The target is phosphoribosylglycinamide formyltransferase from Anaplasma phagocytophilum.

Target sequence: MTFVVRRRPLDIEHISTVLREHDVDLVCLAGFMSILPEKFVTDWHHKIINIHPSLLPSFKGLNAQEQAYKAGVKIAGCTLHYVHPELDAGPIIMQAAVPVLREDTAESLASRILAAEHVCYPKGVKLIAQDKIKLCDDGTVQIKMISYYFKRISNKKS

Starting minibinder: MEELSEEFLKKLLRRIRSGDFEELSVRVITIEEDDDGNLKVYAIFFFRFKGTKKKVAFVYGVRRR

Backbone model:
Amino acid sequence: MTFVVRRRPLDIEHISTVLREHDVDLVCLAGFMSILPEKFVTDWHHKIINIHPSLLPSFKGLNAQEQAYKAGVKIAGCTLHYVHPELDAGPIIMQAAVPVLREDTAESLASRILAAEHVCYPKGVKLIAQDKIKLCDDGTVQIKMISYYFKRISNKKS
Amino acid sequence: MEELSEEFLKKLLRRIRSGDFEELSVRVITIEEDDDGNLKVYAIFFFRFKGTKKKVAFVYGVRRR
Repeated sequence: MTFVVRRRPLDIEHISTVLREHDVDLVCLAGFMSILPEKFVTDWHHKIINIHPSLLPSFKGLNAQEQAYKAGVKIAGCTLHYVHPELDAGPIIMQAAVPVLREDTAESLASRILAAEHVCYPKGVKLIAQDKIKLCDDGTVQIKMISYYFKRISNKKS
Repeated sequence: MEELSEEFLKKLLRRIRSGDFEELSVRVITIEEDDDGNLKVYAIFFFRFKGTKKKVAFVYGVRRR
């Protein structure tokens, strides 16, 4: 018996079913994902995150690194955010800035941004998984680290 | 990002694996083939960080040539 590789469109409803079967609490998008149907985004409201290769809200959409390069910005970066039905418009969780160097090409800038993504994404995922992230009613996101930080500052003053 | 998707995932997983996560499993969901015969493997990686309750899934696509 031979398993045949079949040409199939991405079946988002099947993905949603598999995610629910595993009781998934956080969905992280990576790689060659198509634009997600609005139904999927609303079904998983505030449970889907993605990383975008610009400092949102600048340079939304495709080829954000090239957009930034062509715009002549001196500081670029990436944004970890909750996914929203409006493209690249969800609440921002974390950002990482990188310099744009004089000798950059669009490719070398994209590589530097990608390196920042590799640091930013795992860090943000861990914070969410540890319940150290709060999505506030006003659409802002706060990191819950104050109690430990406050204790350390108090000890240093003594 | 698309031409570096597999490398992106490897580096991301390496940073997660060097930490303290548990219950890693993988499920291949579908495989797409474009008109040029290139394959895109679609998979979900499930895991949970040590000492937490939240189950995390990376929904990931890899283009193979």

Nothing here has been tested at the bench, so all structures and effects on binding are computed predictions.

The first step is R27K/E33K/Y42T. Binder Arg27, on the first strand, touches target Val18 and forms a salt bridge with Glu21, while binder Glu33 and Tyr42 lie against target Arg7 and Leu10, respectively. The variant scores about level with the start, which remains the baseline. The salt bridge and Leu10 contact disappear, suggesting that neither is essential here.

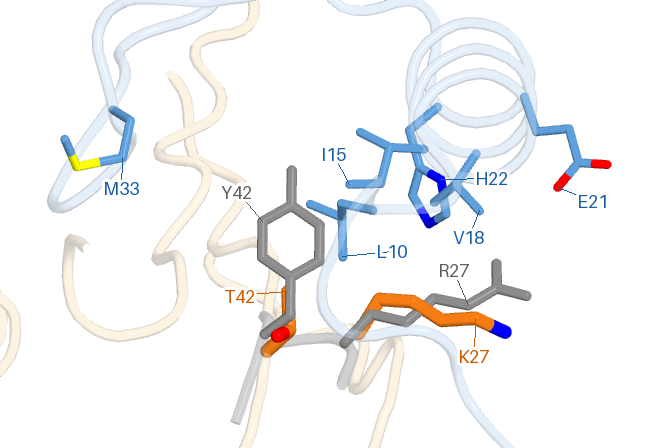
R27K and Y42T near target Leu10, Val18 and Glu21, with old side chains gray, new ones orange and target residues blue. Each close-up shows one of several predicted models, with close polar atoms joined by dashes; the text counts only contacts that most of the models share.

Next comes E32D/D34L/V59L. Binder Glu32 touches target Arg8, Asp34 has no stable partner, and Val59, on the third strand, pairs its backbone with target Cys28 and Ala30. The combination is predicted to strengthen binding and becomes the baseline. Asp32 hydrogen-bonds to the target's Arg8 backbone, and Leu59 keeps the pairing while reaching target Val27, Leu29 and Phe32. Fuller hydrophobic burial may help, though no substitution is tested alone.

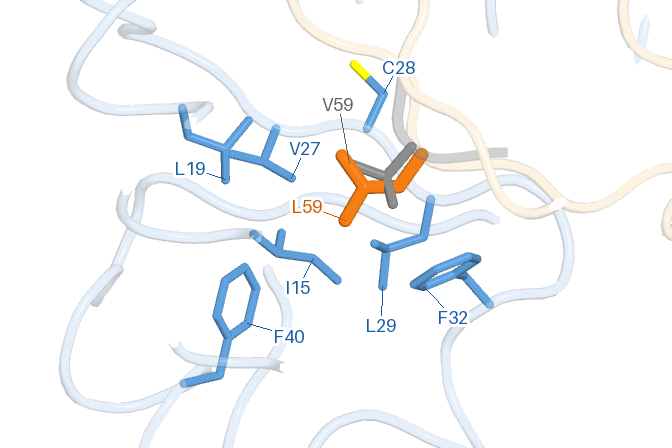
V59L among target Val27, Leu29 and Phe32.

A57G/F58V shrinks neighboring third-strand residues. Binder Ala57 touches target Val24 and pairs with Leu26 and Cys28, and binder Phe58 rests on target Cys28, Tyr121 and Val125. The score hardly moves, and the baseline stays. The smaller side chains give up target Val24, Tyr121 and Val125, but the surviving backbone pairing may be enough to hold the strand.

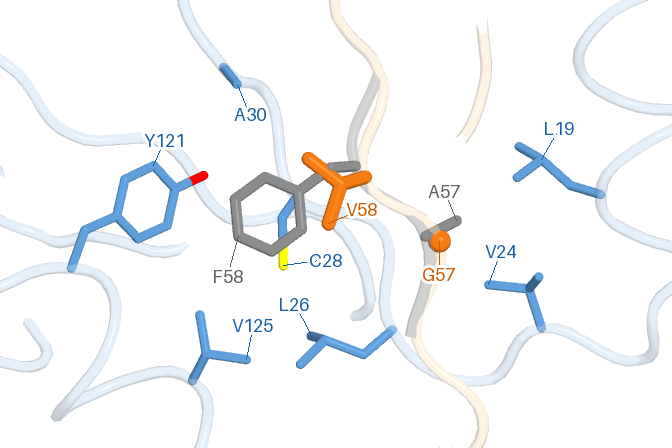
A57G and F58V beside target Val24, Cys28, Tyr121 and Val125.

In R15F/I16Y/T30L, the binder's helical Arg15 and Ile16 start against target Pro122, and Thr30 grazes target Arg8 and Leu10. This variant underperforms in silico and is dropped. Phe15 keeps Pro122 and Leu30 meets Leu10, but Tyr16 finds no lasting partner, and binder Leu12 loses target Tyr121 and Pro122. The aromatic rings may unseat the helix.

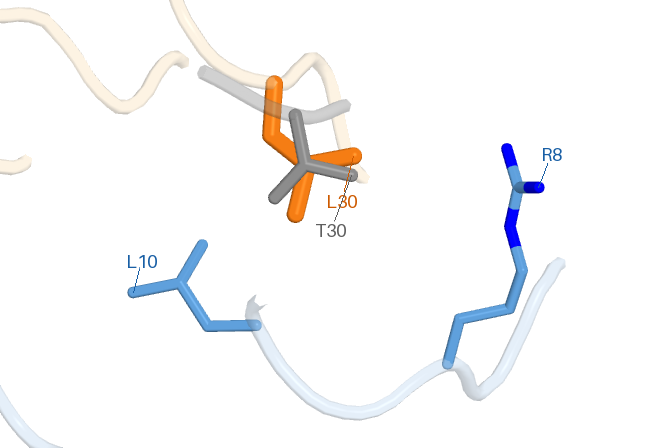
T30L beside target Arg8 and Leu10.

D32L/L34R/A57K replaces binder Asp32, bonded to the target's Arg8 backbone, the unengaged Leu34, and Ala57, which sits against target Val24. The result is computed to be highly unfavorable and is discarded. No reliable binding pose emerges, so new contacts cannot be read. Lysine might crowd the paired strands, or an added arginine might repel the target's arginine-rich loop.

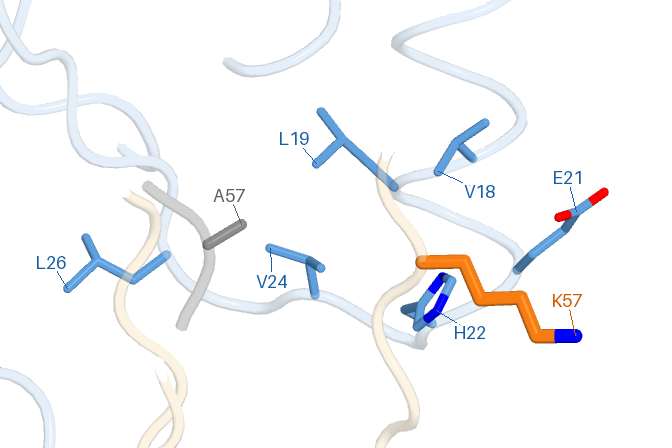
A57K near target Val24 and Leu26, with the variant overlaid on the earlier design's pose.

G19L/A57G/F58V again trims binder Ala57 and Phe58, which cover target Val24, Cys28, Tyr121 and Val125, and also replaces Gly19, a loop residue without steady contacts. It is inferior by the score, so the baseline holds. Leu19 finds no partner, and binder Phe8 and Leu12 lose target Leu114 and Tyr121, respectively. Since the trimming alone is neutral, leucine appears costly in this background, perhaps by shifting the helix.

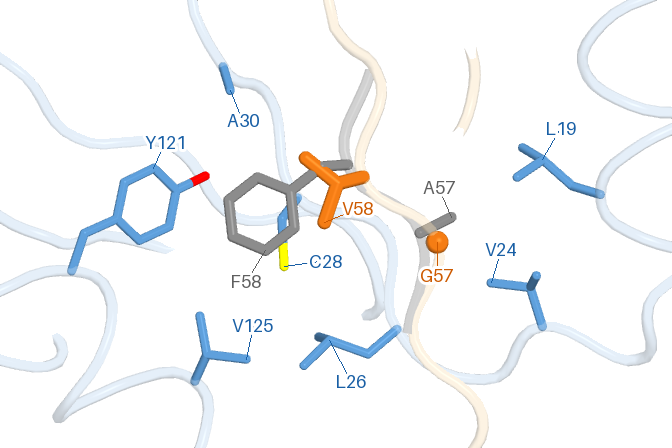
A57G and F58V near target Leu26, Cys28, Tyr121 and Val125.

The following step is I31W/K53Q/K55Y. The binder's Ile31 backbone bonds to target Arg8, Lys53 brushes target Asp25, and Lys55 forms a salt bridge with target Asp23 while pairing with Asp25 and Leu26. Predicted binding is essentially unchanged, and nothing is kept. The pose shifts and the salt bridge goes, but Tyr55 preserves the pairing. New contacts from binder Phe21 to target Val125 and Lys126 may offset the losses.

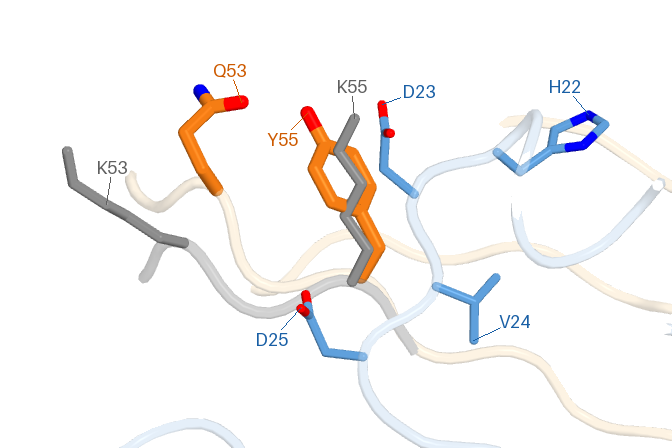
K55Y and K53Q beside target Asp23 and Asp25.

K55R/L59Y alters binder Lys55, the partner of target Asp23, and Leu59, nestled among target Val27, Leu29 and Phe32. In silico it ties with the baseline, which is retained. Arg55 touches Asp23 without a salt bridge, and Tyr59 lies against target Ile15 and Phe32. Both keep their backbone bonds, which may explain the tolerance.

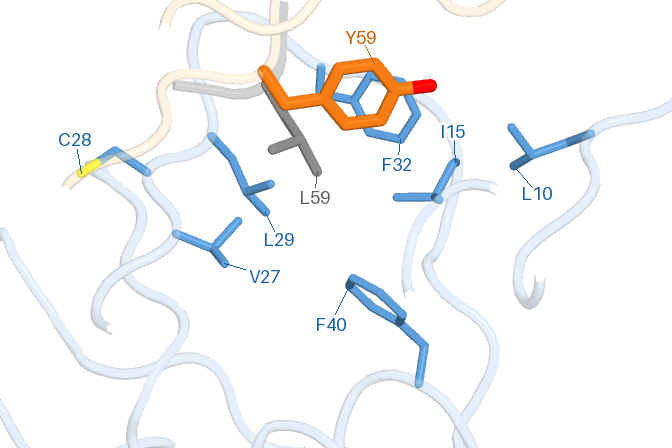
L59Y near target Ile15, Val27, Leu29 and Phe32.

With L34Q/F58G/Y60E, the binder changes the unengaged Leu34, the Phe58 ring on target Cys28, Tyr121 and Val125, and Tyr60, which skims target Ala30 and Phe32. Binding is predicted to weaken sharply, and the variant is rejected. Glu60 touches Ala30, but Gly58 scarcely reaches Cys28, and the binder helix sheds contacts. Valine can be tolerated at 58, whereas glycine may leave a cavity and loosen the strand.

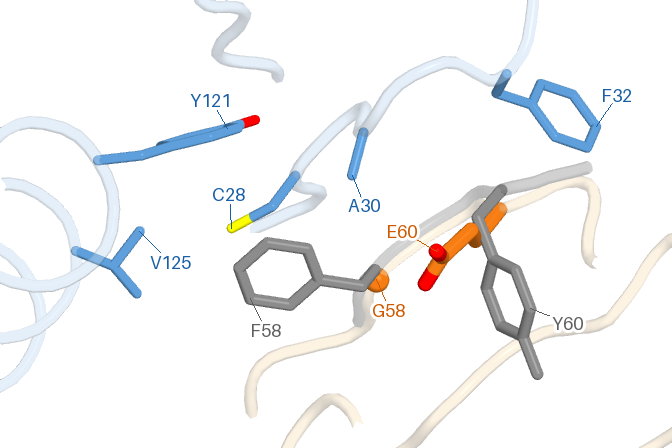
F58G and Y60E near target Cys28, Ala30, Tyr121 and Val125.

E3D/K11D/K54I involves binder Glu3, which has no steady contact, Lys11, against target His118, and Lys54, which bonds to the target's Ile128 backbone and forms a salt bridge with Asp131. The set is computed to be unfavorable and is not kept. Asp11 gains a hydrogen bond to His118, but isoleucine cannot make the polar links of Lys54. Their loss, or reduced helix packing on target Tyr121 and Pro122, could be responsible.

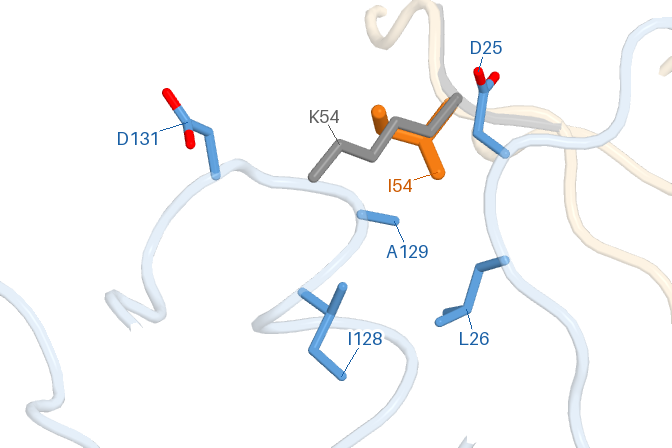
K54I near target Asp25, Ile128, Ala129 and Asp131.

G19L/K55R/Y60N revisits the binder's unengaged Gly19, Lys55 beside target Asp23, and Tyr60 at the edge of target Ala30 and Phe32. It outperforms the baseline in silico and replaces it. Leu19 now rests on target Pro122 and Lys126, binder Ile16 and Phe21 reach target Val125, and Arg55 bonds to the target's His22 backbone. Broader coverage of the target helix is a plausible cause. Leu19 makes no such contacts alongside A57G/F58V, so its value seems to depend on context.

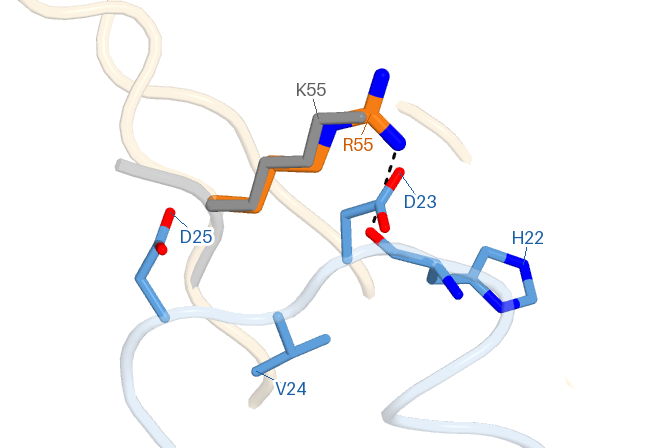
K55R beside target His22, Asp23 and Asp25.

Then comes L12I/D35K/F49D. Binder Leu12 touches target Tyr121 and Pro122, Asp35 holds target Thr2, Phe3 and Val5, and Phe49 covers target Lys126, Ala129 and Gln130. The computed effect is neutral, leaving the baseline in place. Lys35 lets go, Ile12 adds target His118, and Asp49 forms a salt bridge with target Lys126 as binder Asp20 loses its own. Gains and losses may cancel.

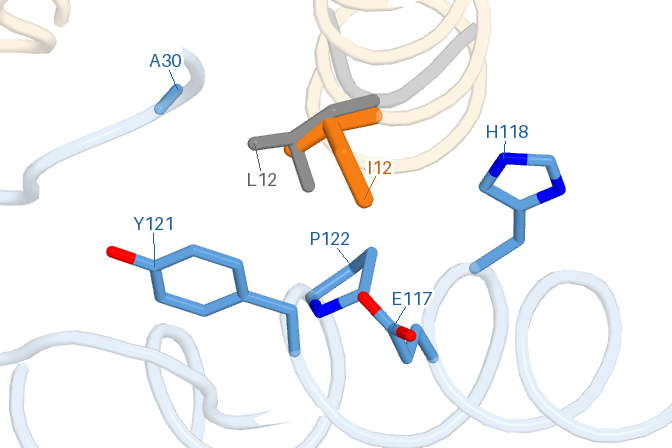
L12I near target His118, Tyr121 and Pro122.

F21M/D35N/V56I changes binder Phe21, on target Val125, Lys126 and Ala129, along with Asp35 at the target's N-terminus and Val56 against target Leu26. By the score it is inferior, and it is set aside. Asn35 still holds the terminus and Ile56 moves to Val125, but Met21 has no stable contact and binder Asp20 loses its salt bridge. Weaker coverage around target Lys126 may be the cost.

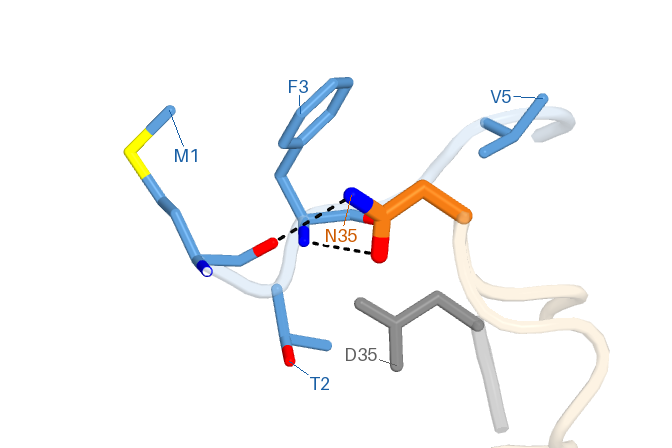
D35N beside target Met1, Thr2, Phe3 and Val5.

In I29F/V56I/A57G, the original binder residues touch target Ile15, Leu26 and Val24, respectively. The variant underperforms by a wide margin in silico and is abandoned. Phe29 and Ile56 keep their partners and Gly57 still pairs, yet binder Ile16 and Phe21 lose target Val125, and binder Leu19 leaves Pro122. Ile56, now touching Val125, may displace them, though the contacts do not fully explain so large a drop.

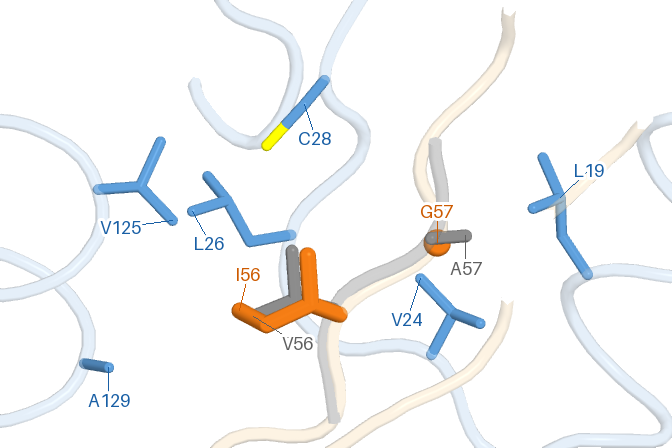
A57G and V56I near target Val24, Leu26 and Val125.

T30D/K40L replaces binder Thr30 and Lys40, which only brush target Leu10 and Met33, respectively. The pair is superior by the score and becomes the baseline. Asp30 forms salt bridges with target Arg6 and Arg8, while Leu40 meets target Val4. Adding an acid and removing a lysine probably suits this positively charged loop, though their shares cannot be separated.

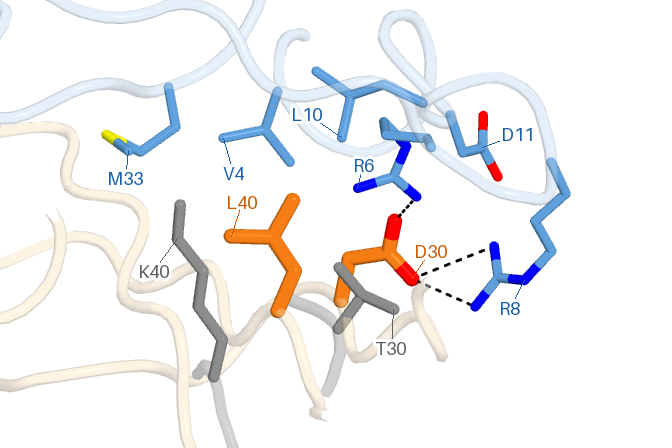
T30D and K40L near target Val4, Arg6, Arg8 and Leu10.

D32I/L34W/Y42V acts on the same region. Binder Asp32 now forms salt bridges with target Arg6 and Arg8, Leu34 touches target Val4, and Tyr42 contacts target Leu10 and Phe32 and hydrogen-bonds to Ser34. The change is computed to be strongly unfavorable and is not adopted. Ile32 keeps only target Arg7, Trp34 barely reaches it, and Val42 retains only Leu10. Dismantling this polar network is the likely penalty.

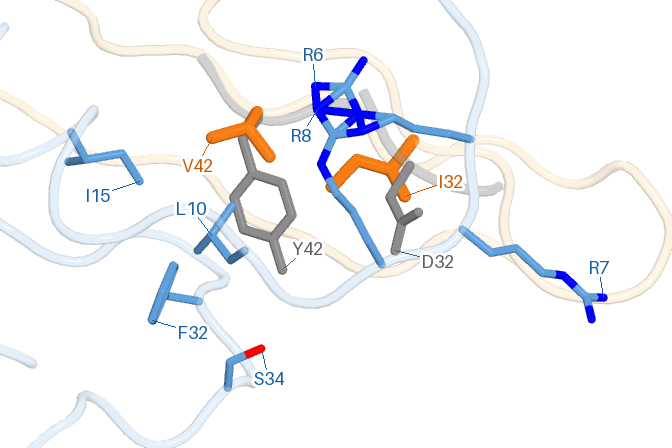
D32I and Y42V near target Arg6, Arg8, Leu10 and Ser34.

The best design carries G19L/T30D/E32D/D34L/K40L/K55R/V59L/Y60N. It is far superior to the start by the score, with a confidently modelled interface.

Final sequence: MEELSEEFLKKLLRRIRSLDFEELSVRVIDIDELDDGNLLVYAIFFFRFKGTKKRVAFLNGVRRR

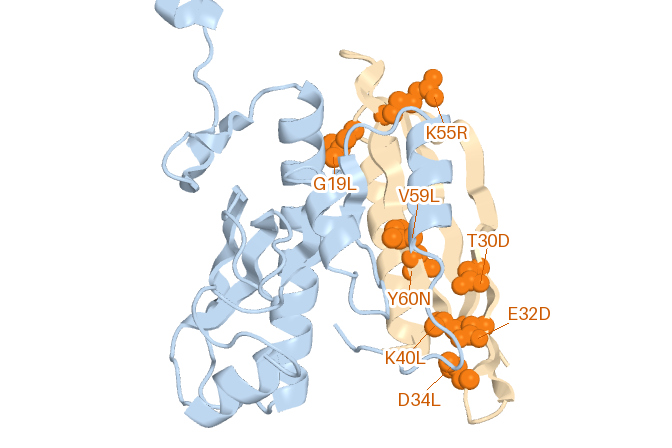
The final complex, with the target pale blue, the binder pale orange and side chains differing from the start as orange spheres.

The predictions favor a binder whose third strand, from position 55 to 61, pairs with the target backbone from Asp25 to Gly31. Along it, they favor small Ala57, a hydrophobic side chain at 58, leucine or tyrosine at 59, and Lys54 facing target Asp131. Binder Phe8, Leu12, Ile16, Leu19 and Phe21 supply nonpolar cover for the target helix from Leu114 to Ala129. Acids at binder positions 30 and 32 complement target Arg6 and Arg8, with Leu34, Leu40 and Tyr42 packing nearby.

Because substitutions come in groups, the warnings are tentative. The predictions disfavor combinations that put hydrophobic residues at 32 or 54, aromatics at 15 and 16, lysine at 57 or glycine at 58, and those that pull the binder away from target Pro122 and Val125.